Target, a DUF2017 domain-containing protein (possibly a single domain of it): MTGLVLMTITRIEAAHLADLVSQFATVLSEPDQDPAIERLSPSVYPDDAAASAEFRDLTRSALLERRRMDSAVVLAALNDAGLTTDTADVAHASALEEVVLTLSASDAESWLRTLSAIRLVLATRLGITTEDDLDSEDPRFGIYEWVGYRLDGLVNAINA

Starting design, a 67-residue minibinder: MKKLSKSELFLIFIFFTGFVFYLYRQFREKIEKAGDEGDDEELEEEFLEEYRKAYEEFKKFIEELEE

The two are predicted to dock like this:
């Protein structure tokens, strides 16, 4: 059956992903200074800003805790594969070695949710509203494109 | 003194990580263009040297911000 998802990643990619996910989880612990985090908590009462804000405050802790838990699944998978090497130490001969991660369907869903949330934050920070806003020659968009590439791979692997 | 917020640090790490992935993409393109006739070890060493330089500049940048 389709219970396992395979993902191939180099050690240097994994080290930077682990760092990114770790930093994302840190931002989730201080959510009210980042308008990109607000996009993770949709407005439910569009005609009443005060009611929407109150609803968002009541549900925000649970939603952010869910995202922190998903992030922990991602970090655990990377750590279990030996891929959480400090980025200061990753520039040795094995940095470009590819490792195959085997993810359960449940873990793959946590990966999808985490990468999707990070991509939404990046889109907000970079001002991306359409694909026409992307510039593949601009290094600032490199992480956005990389995360999109990984999301596409996960979706395809889940559907295989 | 002033300190960077968690959101500001996240943004700075995003840009550095984006640059790393940009370098990695350039490296992958060079490997693909070279094909079987390329010297993969030479291209790998070039990538790793560029990565080390970028990391050291990033580390210095962060240290200067935290004074």

The site spanned the target's helical stretches around I12 to V27, V121 to L126 and G142 to W146, along with nearby loops. The binder's first helix made most of the contacts, while its second lay against target I12, H16 and the loop from T87 to L96. All structures and binding effects described here were computed, and none was measured.

Round 1 tried F47->W + Y55->W in the second helix. F47 had rested on target I12 and L96, and Y55 on target T87 and A88. The pair came out far behind the start in the prediction. No reliable placement was found for the binder, perhaps because one or both tryptophans were too bulky.

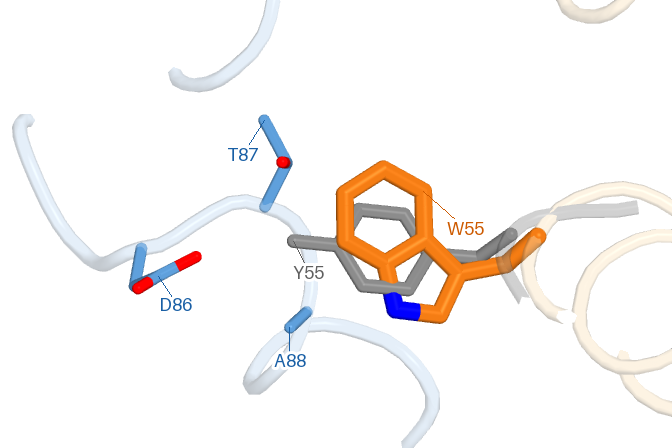
Y55->W beside target D86, T87 and A88, with the old side chain gray, the new one orange and target residues blue. The close-ups each come from a single predicted structure, whose polar contacts are dashed; the text goes by what most predictions agree on, which may be fewer bonds.

Round 2 made F10->Q + Y24->G in the first helix. F10 had sat among target L20, Q23, F24 and V27, and Y24 against target T10, E13 and L96. The prediction put this far behind, with the binding position uncertain. Removing both rings probably cost nonpolar contact, and glycine may have loosened the helix.

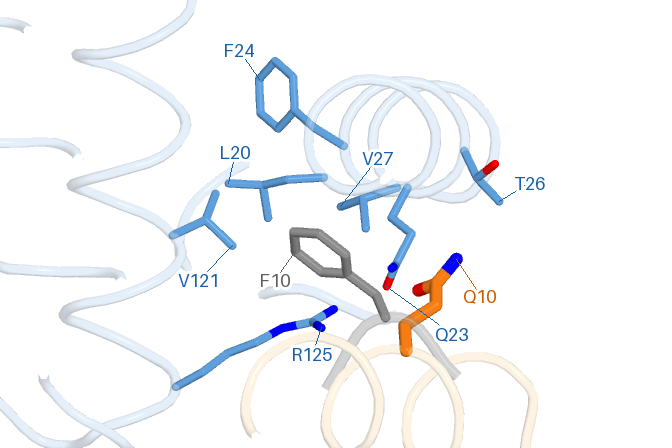
F10->Q among target L20, Q23, F24 and V27.

In round 3 came K6->A + T17->S. K6 had touched target T26 and E30, and T17 target I143. This design came out ahead in the prediction and became the running best. A6 met target V27, while S17 kept I143 and added a hydrogen bond to target H16. That bond may have helped, though neither replacement was tested alone.

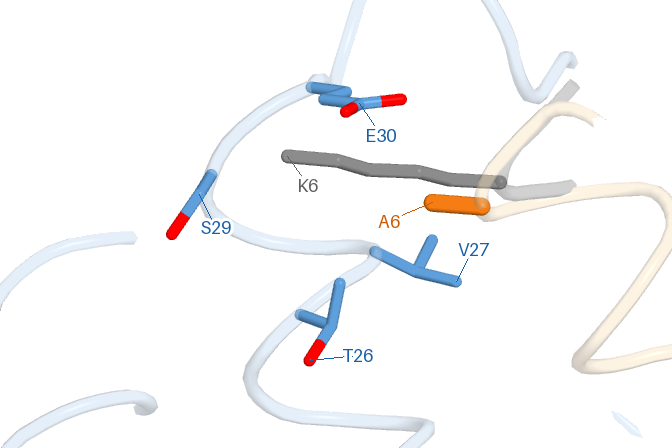
K6->A near target T26, V27 and E30.

Round 4 paired S7->L + Y55->M. S7 had touched target D34 and hydrogen-bonded with Q33 and R125, while Y55 lay on target A88. In the prediction, the pair fell behind the running best. M55 reached target T87 and A88, but L7 kept only D34, suggesting that leucine suited this polar spot less well.

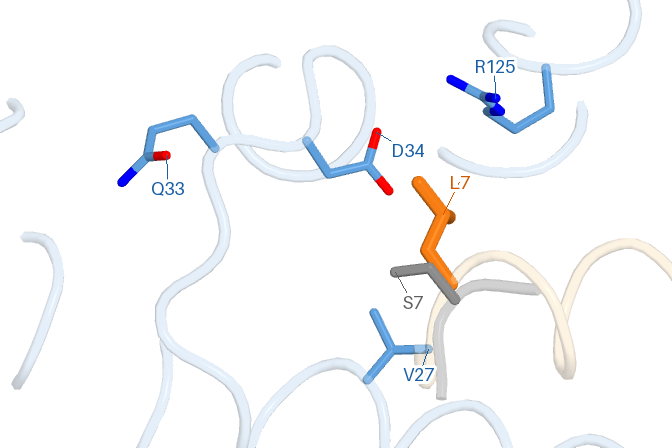
S7->L near target Q33, D34 and R125.

Round 5 combined F10->Q + Y51->Q. F10's patch now included target V121. Y51 had contacted target I12, H16, V90 and A91, with hydrogen bonds to H16 and the T87 backbone. The result was far behind in the prediction, and the complex could not be modelled with confidence. Glutamine can hydrogen-bond, but presumably could not replace the rings' broad surfaces.

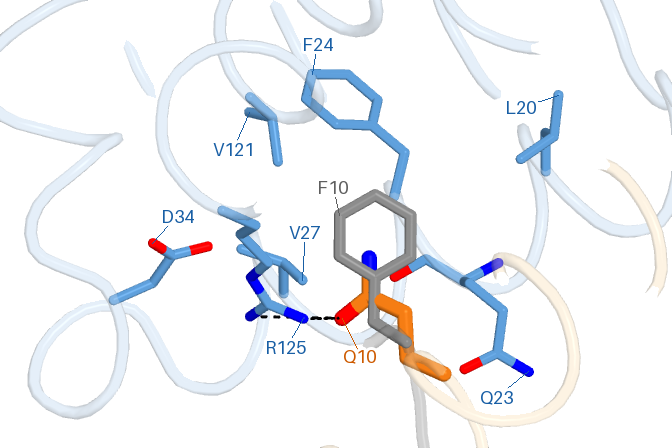
F10->Q with target L20, F24, V27 and V121.

Round 6 tested F10->Y + F15->T, with F10 starting in that same patch and F15 against target R140. It came out behind in the prediction. Y10 gained target R125 but lost F24 and V121, and T15 had no lasting contact. The hydroxyl may have fitted poorly in a greasy pocket, although losing F15 could also have mattered.

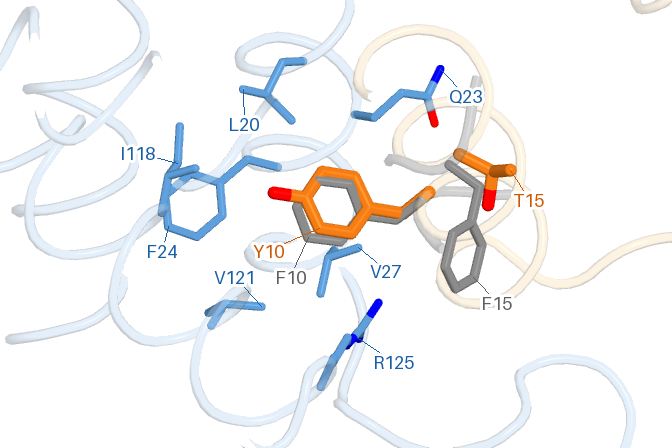
F10->Y + F15->T, with target L20, F24, V121 and R125.

Round 7 introduced L9->N + F21->M. L9 had only grazed target Q23, whereas F21 met target E13, H16, I143 and W146. The prediction placed the pair ahead, and both were carried forward. N9 stayed peripheral, and M21 held only H16 and W146. New hydrogen bonds joined the F10 backbone to target Q23 and Y24 to target E13, so flexible methionine may have let the helix settle differently.

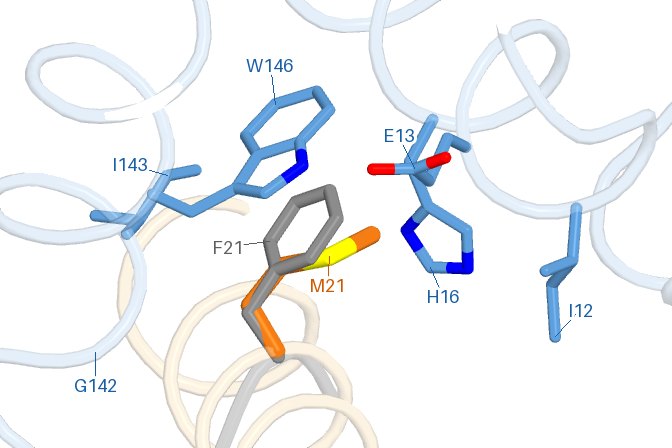
F21->M among target E13, H16, I143 and W146.

Round 8 brought F13->L + G18->S. F13 had covered target H16, D19, L20 and Q23, and G18 had hardly reached target P139, G142 and I143. Coming out ahead in the prediction, this became the running best. L13 kept D19 and Q23. S18 nestled against target R140, G142 and I143 and hydrogen-bonded to the R140 and I143 backbones. Its small hydroxyl-bearing side chain plausibly filled a gap, though L13 may have contributed.

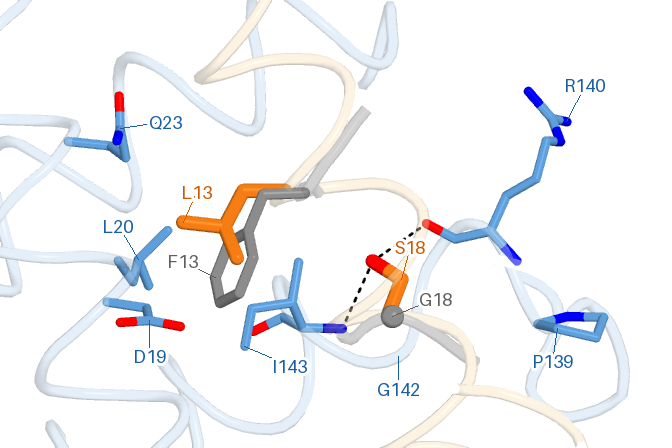
G18->S + F13->L, with target D19, Q23, R140 and I143.

Round 9 tried A6->L + S18->Q. A6 had only skimmed the target around T26 to E30, and S18 held its two backbone bonds. This design landed behind in the prediction. L6 touched target T26, Q18 retained only contact with I143, and binder R25 lost its salt bridge to target E145. Glutamine was probably too long to make serine's bonds.

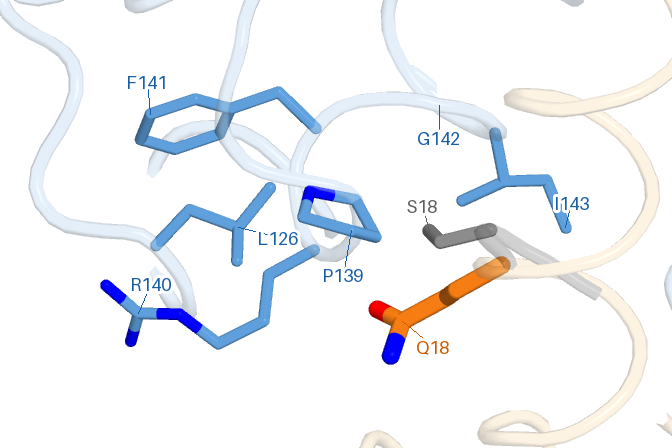
S18->Q beside target R140, G142 and I143.

Round 10 made A6->S + I12->L + R25->K + F58->Y. A6 was marginal, and binder I12 and F58 had no regular target contact. R25 had bonded to the target's S136 backbone and paired with E145. Together they came out ahead in the prediction, and all were kept. S6 hydrogen-bonded to target E30 and I14 gained target R125, while K25 largely let go and L12 and Y58 stayed clear. The E30 bond was a possible source of the gain.

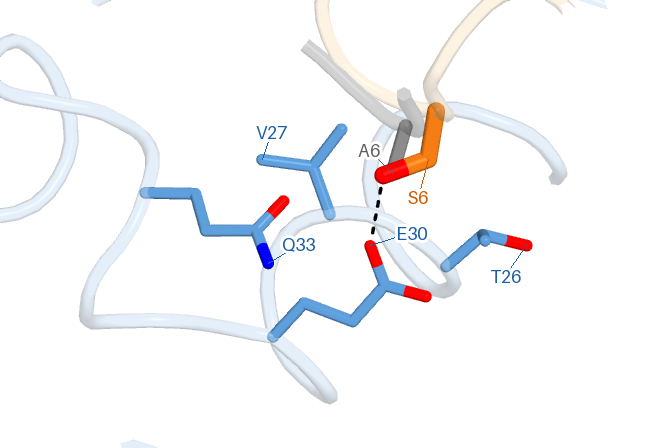
A6->S near target T26, V27 and E30.

Round 11 tested Y22->W + K25->R. Y22 had lain on target E137 and P139, and K25 just brushed target S136 and E145. The prediction had it about level, so the running best stood. W22 kept P139 and bonded to the S136 backbone, and R25 recovered its hydrogen bond and salt bridge. Such polar contacts may gain little over contact with water.

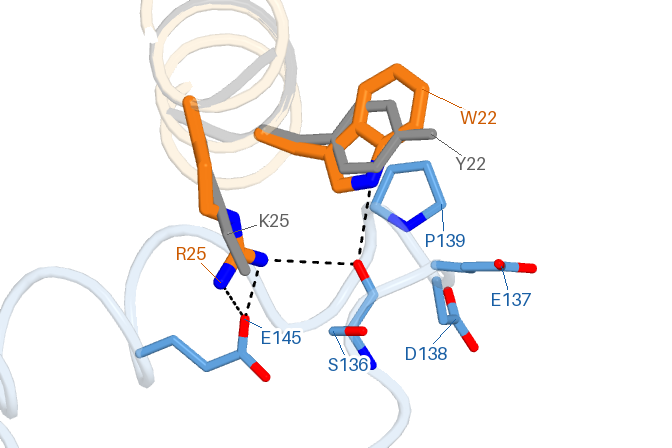
Y22->W + K25->R near target S136, P139 and E145.

Round 12 combined S6->P + L12->P + M21->F + R28->K. S6 had bonded to target E30, and L12 was off the interface. M21 had met target E13, H16, G142, I143 and W146, and R28 formed a salt bridge with target E98. The set came out far behind in the prediction. F21 kept methionine's partners, but the E30 bond and E98 bridge disappeared. Proline at 12 may also have distorted the main binding helix, since it cannot donate a backbone hydrogen bond.

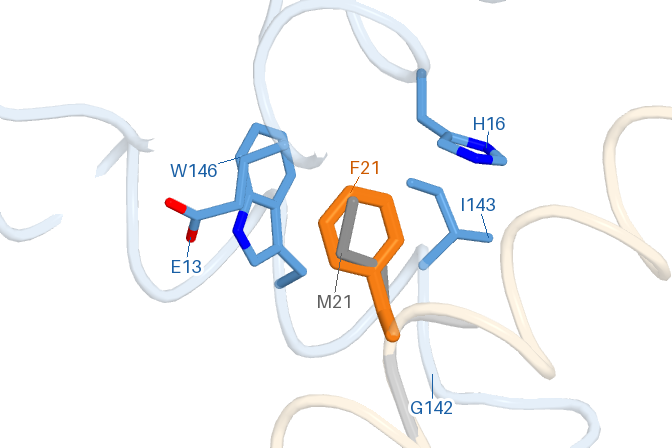
M21->F among target E13, H16, I143 and W146.

Round 13 paired Y22->W + E50->K. Y22 had touched target E137 and P139, while E50 had no steady partner. The pair roughly tied with the running best in the prediction and was not kept. W22 still lay on P139 and K50 stayed away, suggesting that either ring could serve at 22.

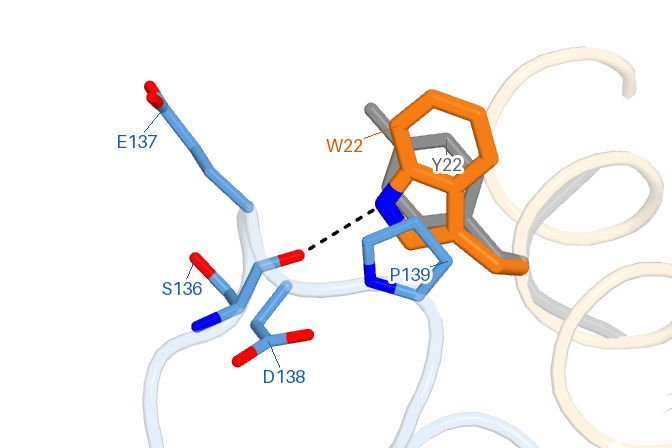
Y22->W beside target E137 and P139.

Round 14 made S18->R + F19->I + Y22->A + K25->L. S18 had bonded to the target backbone, F19 and Y22 both leaned on target P139, and K25 made little contact. The prediction left this far behind. R18 lost serine's bonds, I19 lost contact, and A22 kept only P139. L25 gained target G142, E145 and W146, which apparently could not offset crowding at 18 or the loss of the rings.

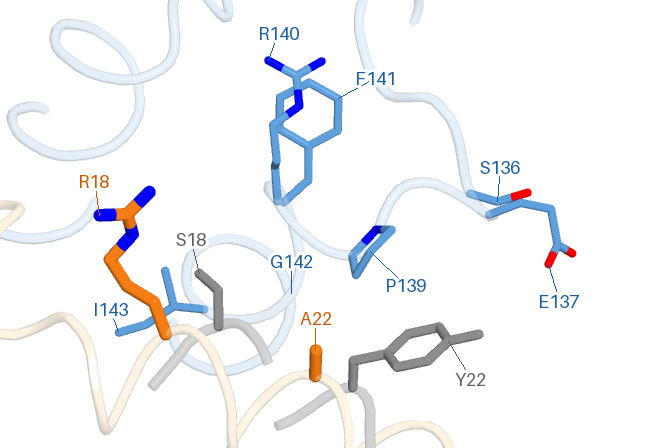
S18->R + Y22->A near target P139, R140 and I143.

Round 15 tried S6->A + F10->L + S17->T + S18->G. The serines had bonded, in order, to target E30, H16, and the R140 and I143 backbones, while F10 occupied its nonpolar patch. The design came out behind in the prediction. T17 kept the H16 bond, but A6 lost the one to E30, L10 lost target L20 and F24, and G18 scarcely reached the target. Any of these losses could have contributed.

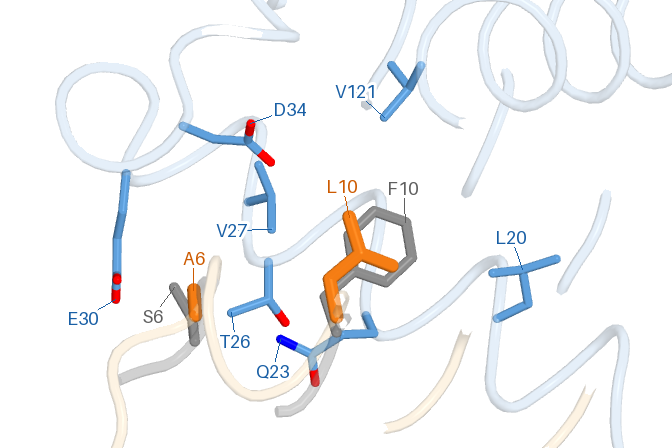
F10->L + S6->A near target L20, Q23, V27 and E30.

Round 16 tested N9->R + L11->M. N9 had grazed target Q23, and L11 rested on target R125. It came out about even in the prediction, leaving the running best unchanged. Both new residues kept the old partners, and S7 gained a hydrogen bond to R125, so these positions appeared tolerant.

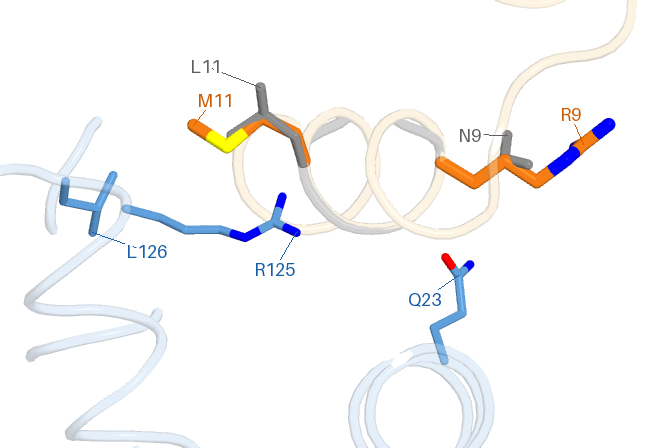
L11->M + N9->R near target Q23 and R125.

The overall best was the round 10 design, which kept the changes of rounds 3, 7 and 8 and came out far ahead of the start, with a confidently predicted interface: MKKLSSSENFLLLIFFSSFVMYLYKQFREKIEKAGDEGDDEELEEEFLEEYRKAYEEYKKFIEELEE

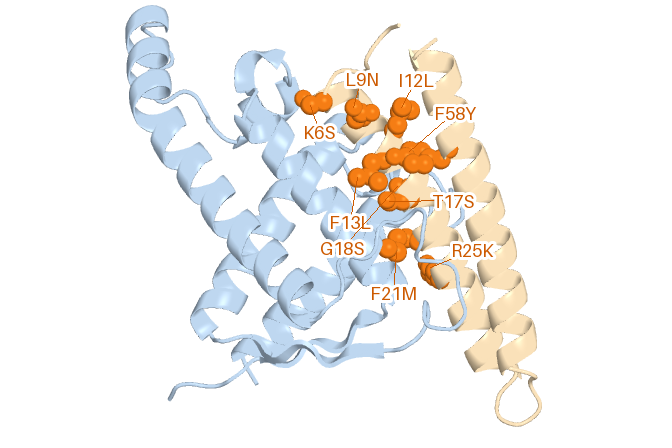
The final complex, with the target pale blue, the binder pale orange and side chains differing from the start as orange spheres.

For this target, the predictions favored phenylalanine at binder position 10, against target L20, F24 and V27. Every design with glutamine, tyrosine or leucine there fell behind. They also favored serine at 18, bonded to the target's R140 and I143 backbones, over glycine or longer side chains. Serines at 6, 7 and 17 offered hydrogen bonds to target E30, R125 and H16, with L13 and M21 supplying nonpolar contact. The best design retained rings at 19 and 22 over target P139, and F47, Y51 and Y55 along target I12 and the T87 to L96 loop.

Binder positions 9, 11, 25 and 50 tolerated the swaps made in the level rounds, and 22 accepted tryptophan. The predictions argued against proline within the first helix, glutamine in place of the interface rings, and tryptophans at 47 and 55 together. Because replacements always came in groups, each single-residue preference remained an inference.